A tryptophan on a loop marks one edge of this site, where a strand lies among helices. The target is a DUF3783 domain-containing protein from Eubacteriales, possibly a single domain of it, and the binder is a nanobody. Structures and outcomes are all computed rather than measured, with a model scoring each interface.

Target: MREMVLYYNTVQNPNVAKLKGVLVRMGVRIKNITPEQVTQTVGYLAGIEGYPESEIPEVLPVIEEEMLVMRGFTSRRMDELLMNLRKAGVPKIALKAVVTESNCGWSFYHLYEEIREEHKKMSL

Starting nanobody: EVQLVESGGGLVQPGGSLRLSCTTSTSNSIVLVQGWYRQAPGKQRELVASISNRGDIYYADSMKGRFTISRDNARNTVFLEMNNLTTEDTAVYYCNALVVLPSGSLQDYWGQGTQVTVSS

Numbering is sequential along each chain, not by an antibody scheme. Replacements are always in the binder, and each mutant is compared with the reference, the best design so far. At the start, CDR3 runs along the target's K96–V98 strand, while CDR1 and CDR2 meet its S75–M83 helical stretch.

## Mutant 1

What does N53→R + G104→Q + S105→N do? It is far inferior by the score, and the model cannot place it reliably. In the reference, these residues hydrogen-bond to the target's S75, V98 backbone and E118, respectively. Larger side chains may disrupt those bonds, but no one replacement can be blamed.

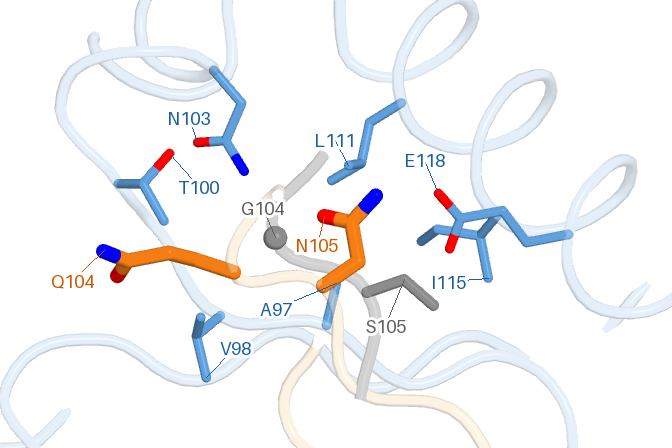
S105→N and G104→Q near the target's V98, I115 and E118, with old side chains gray, new ones orange and target residues blue. Here and below, any dashes link polar atoms that lie close in one sampled model; the text counts only contacts that most of the models share.

## Mutant 2

How does L106→R fare? It is expected to hurt badly. The CDR3 leucine rests against the target's M70, K96 and A97, and pairs its backbone with K96. Arginine leaves the binding mode uncertain, probably because its charge suits this largely nonpolar spot poorly.

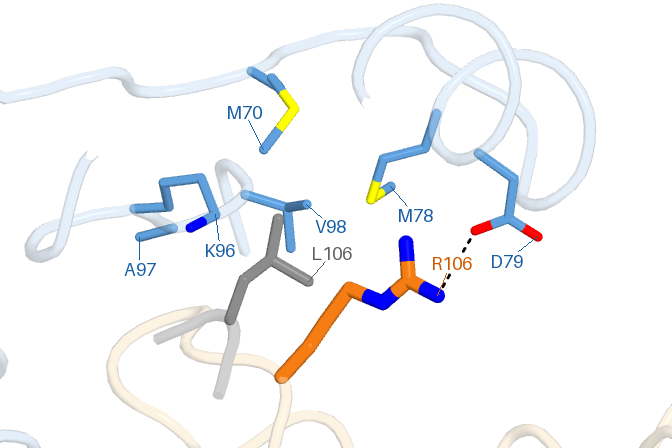
L106→R near the target's M70, M78 and K96.

## Mutant 3

And L106→P? It too is far inferior by the score, with no dependable placement. Proline is nonpolar, but it lacks both leucine's reach and a backbone NH, so it plausibly compromises the packing and the pairing with the target's K96.

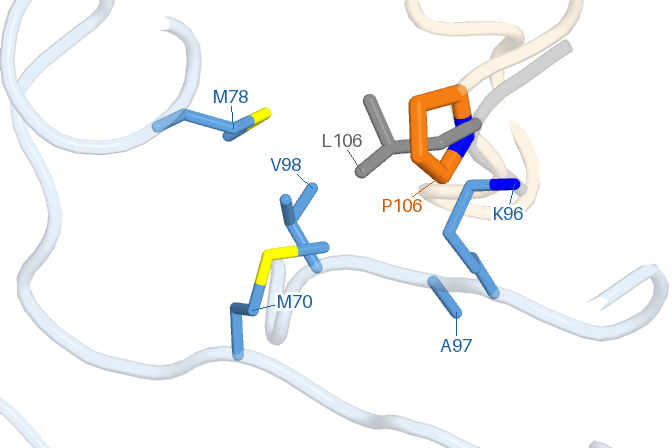
L106→P beside the target's M70, K96 and A97.

## Mutant 4

What happens with G104→Y? The score is essentially unchanged, so glycine stays. Tyrosine keeps the backbone bond to the target's V98 and adds contact with its T100, while binder S103 loses a bond to target N103. There is apparently room for a ring, but no net benefit.

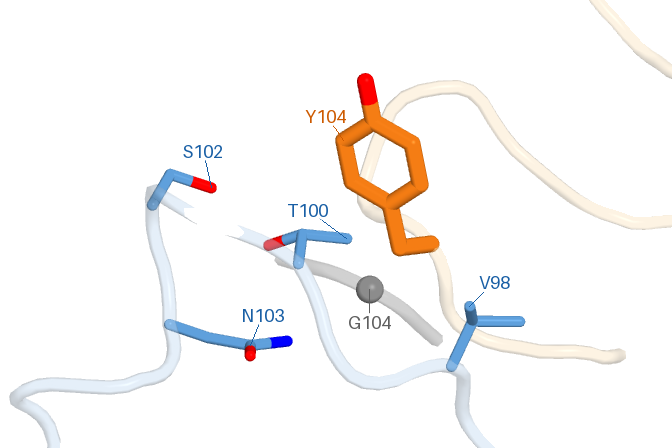
G104→Y with the target's V98, T100 and N103.

## Mutant 5

What about N53→S + D56→Q + G104→V? This mutant is inferior by the score. In CDR2, position 53 trades its hydrogen bond to the target's S75 for bonds to D79, and position 56 leaves target R76 to graze E80 and M83. Valine makes the same contacts that tyrosine did. Losing an acid beside R76 may matter, though it is not tested alone.

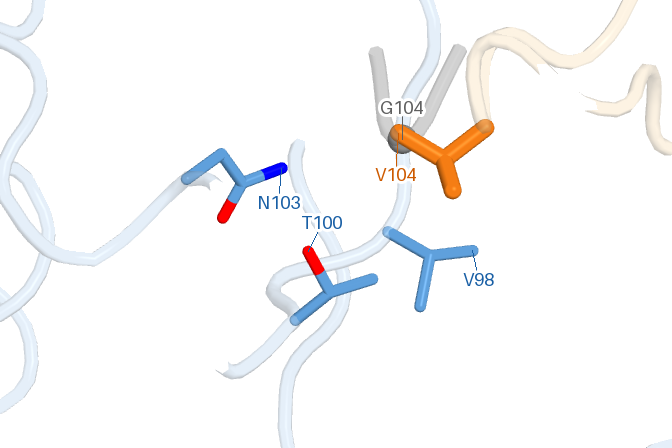
G104→V with the target's V98, T100 and N103.

## Mutant 6

Where does Y58→T + S103→N + G104→V lead? It is expected to hurt greatly, and no trustworthy complex emerges. In the reference, Y58 covers the target's M83, and S103 sits against its W106 while bonding to E118. Lost cover or a crowded CDR3 tip could each be responsible.

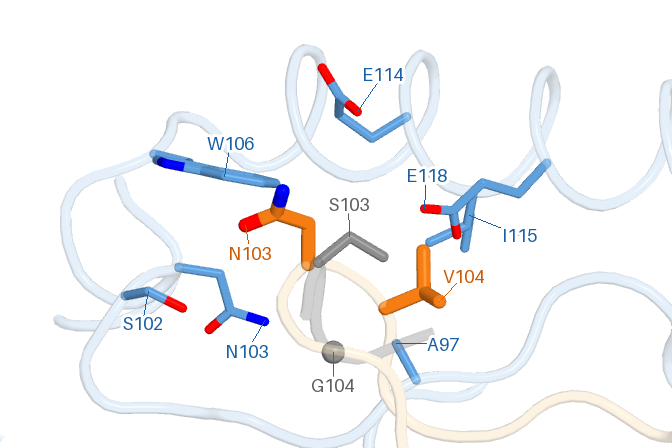
S103→N and G104→V laid onto the reference pose, near the target's N103, W106 and E118.

## Mutant 7

How does P102→Y + G104→S + S105→L compare? By the score it falls far below the reference, and its position is unresolved. The proline only brushes the target's T100 and S102, but may shape the loop. Leucine cannot supply serine's side-chain hydrogen bond to target E118.

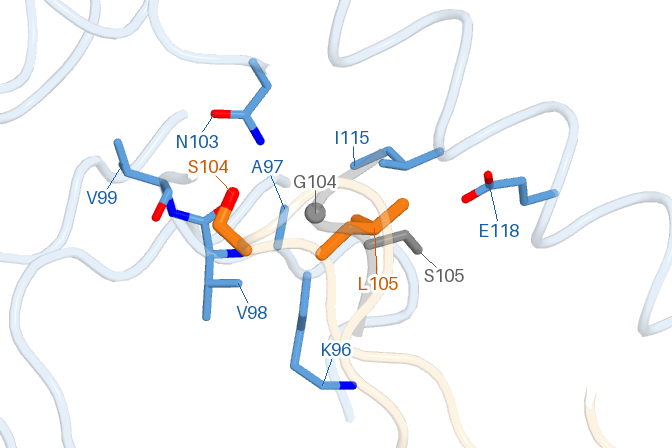
G104→S and S105→L laid onto the reference pose, near the target's V98, I115 and E118.

## Mutant 8

What follows from G104→Y + S105→D + D108→Q? The mutant is far inferior by the score and cannot be placed with confidence. Tyrosine was tolerated alone, so suspicion falls on the other replacements or the combination. Aspartate would bring a negative charge near the target's E118, and glutamine gives up the salt bridge to its K92.

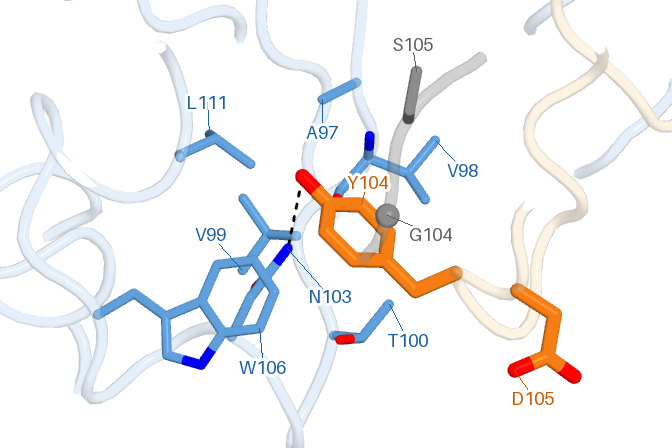
G104→Y and S105→D near the target's V98, T100 and N103.

## Mutant 9

What is the effect of P102→L + G104→N + S105→I? It is expected to hurt severely, again without a reliable pose. Isoleucine removes the hydroxyl that bonds to the target's E118. Every mutant replacing S105 has fared badly, though each also changes other residues.

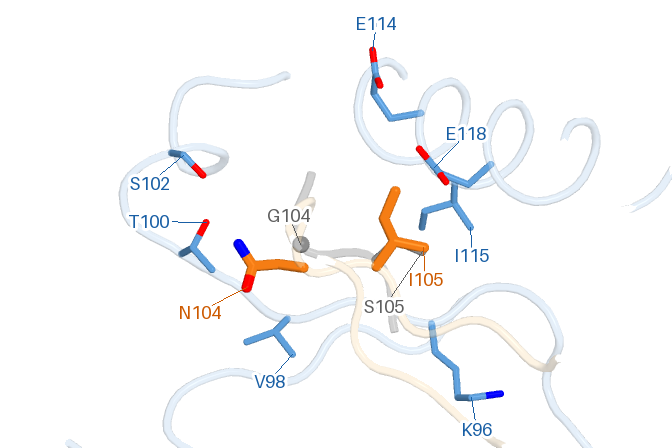
S105→I and G104→N near the target's V98, I115 and E118.

## Mutant 10

What does S103→A do? It is far superior by the score and becomes the reference. Alanine gives up serine's side-chain bond to the target's E118, but bonds to that residue through its backbone and nestles against W106, E114 and E118. Framework Y37 also gains a hydrogen bond to target R86. A methyl group may settle the loop more snugly in this design.

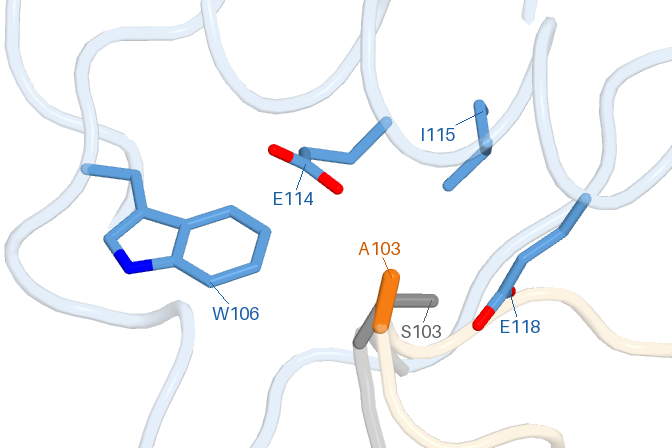
S103→A among the target's W106, E114 and E118.

## Mutant 11

How does Y58→R fare? The score stays about level, and the reference is kept. Arginine retains tyrosine's contact with the target's M83 and adds a salt bridge to D79. An exposed ion pair competes with water, which may explain why it earns so little.

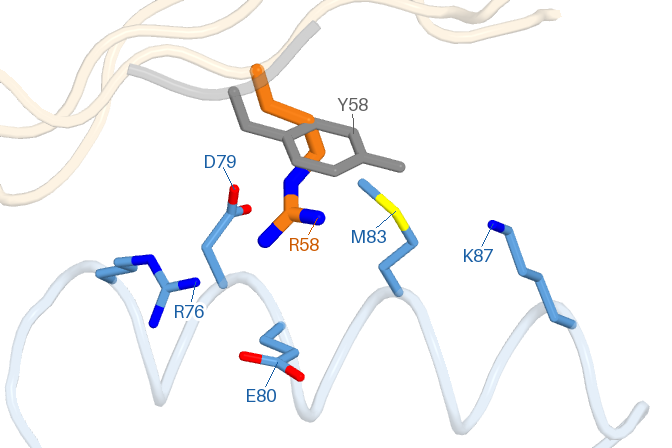
Y58→R near the target's D79 and M83.

## Mutant 12

What about L32→P + Y58→R + V100→Q? This set is expected to help, and all three replacements carry forward. In CDR1, proline touches the target's S75 as well as M78. Glutamine lies against target V98, which valine only grazed in the reference, and arginine bridges to D79 and touches E80. Arginine alone was neutral, so the gain probably involves the other two, singly or in combination.

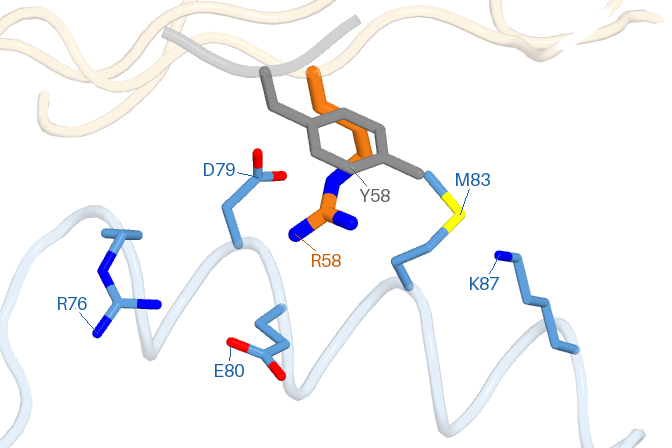
Y58→R near the target's R76, D79 and E80.

## Mutant 13

Where does R58→F + L101→Y + L106→I lead? It is far inferior by the score, and the binder shifts. Phenylalanine loses the salt bridge to the target's D79 and sits by K87, while tyrosine hardly reaches target E118. Isoleucine still pairs with target K96 but loses leucine's contacts with M70, M78 and V98. Its branching may fit less well, though the effects cannot be separated.

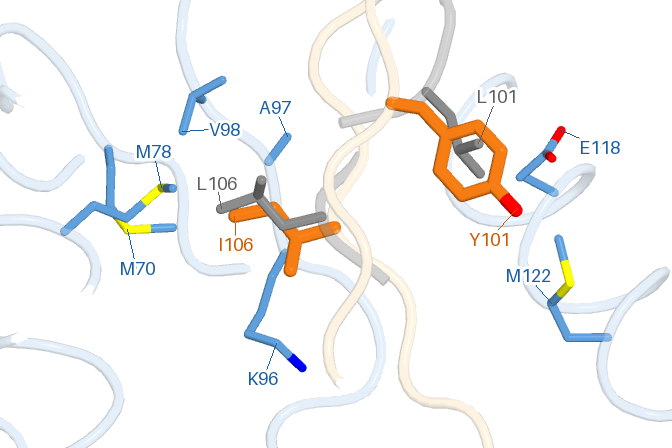
L106→I and L101→Y with the target's M70, M78, K96 and E118.

## Mutant 14

How does I30→R + I57→P + A103→S compare? It is superior by the score and becomes the reference. Positions 30 and 57 have no lasting target contact before or after. Serine regains its side-chain bond to the target's E118, while binder R58 loses its bridge to D79 and comes near the like-charged R76. The contacts do not explain the gain, and since alanine helped earlier, serine cannot be credited.

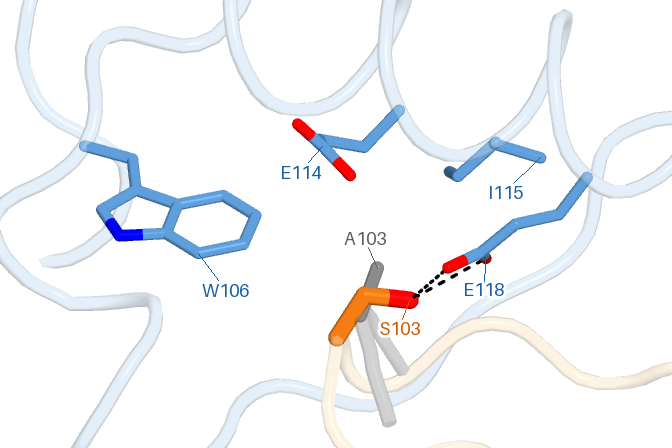
A103→S beside the target's W106, E114 and E118.

## Mutant 15

What happens with S103→G? It is expected to make little difference, so serine stays. Glycine keeps the backbone bond to the target's N103 but loses contact with its W106 and E118. Those side-chain contacts appear dispensable in this design.

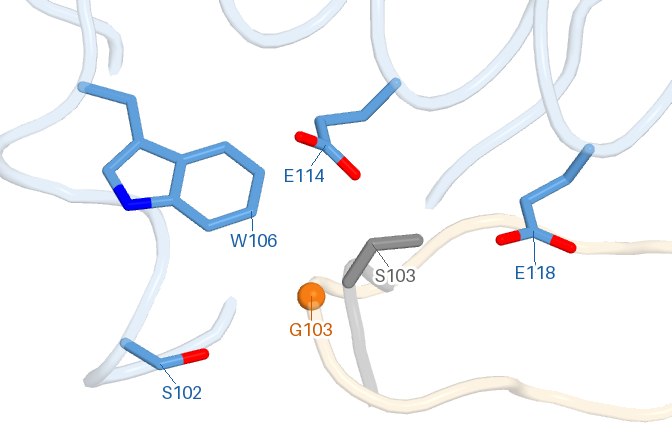
S103→G near the target's W106 and E118.

## Mutant 16

And R58→H? It is expected to hurt substantially. Arginine lies along the target's D79, E80 and M83, forming a salt bridge with E80, whereas histidine ends up against R86 and K87. Shorter and mostly neutral, it may fail to hold this stretch of helix, which both tyrosine and arginine reach at M83.

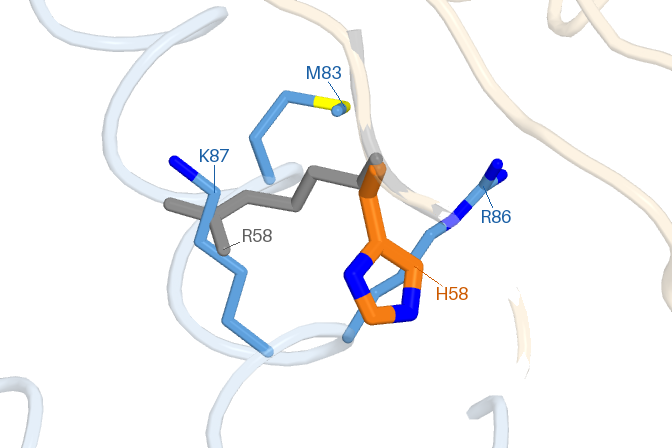
R58→H, with the old binder laid onto the new pose, near the target's M83, R86 and K87.

## The resulting design

Mutant 14 is the best overall. It carries I30→R + L32→P + I57→P + Y58→R + V100→Q, is far superior to the start by the score, and has a confidently predicted interface.

Final nanobody: EVQLVESGGGLVQPGGSLRLSCTTSTSNSRVPVQGWYRQAPGKQRELVASISNRGDPRYADSMKGRFTISRDNARNTVFLEMNNLTTEDTAVYYCNALVQLPSGSLQDYWGQGTQVTVSS

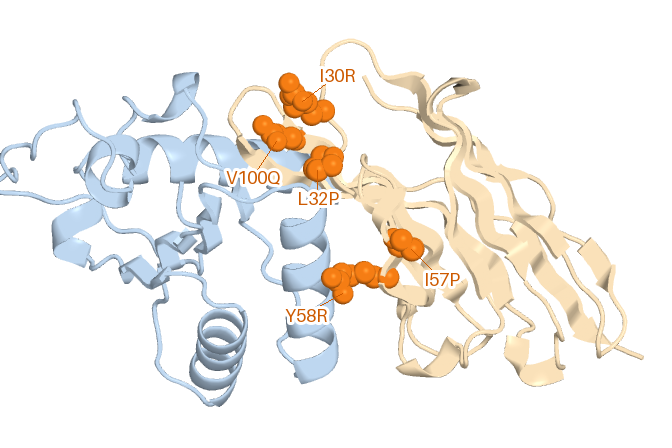
The whole final complex, with the target pale blue, the binder pale orange and side chains that differ from the start as orange spheres.

## What this target wants

The predictions favor a CDR3 that pairs its backbone with the target's strand, position 104 with V98 and position 106 with K96. They favor leucine at 106, where arginine and proline are each expected to hurt badly. Position 104 accepts glycine or tyrosine. Position 103 suits a small residue, with the choice apparently depending on the rest of the design. Keeping S105 for target E118 and D108 for target K92 is prudent, though neither is tested alone.

On the helical side, the predictions favor arginine or tyrosine at 58, reaching the target's M83, and disfavor histidine. The best design also sets P32 and N53 against target S75 and D56 against R76, while framework Y37, L47 and D61 engage target M83, R86 and K87. Avoid changing several residues at the CDR3 tip together, since every such mutant loses a reliable predicted pose.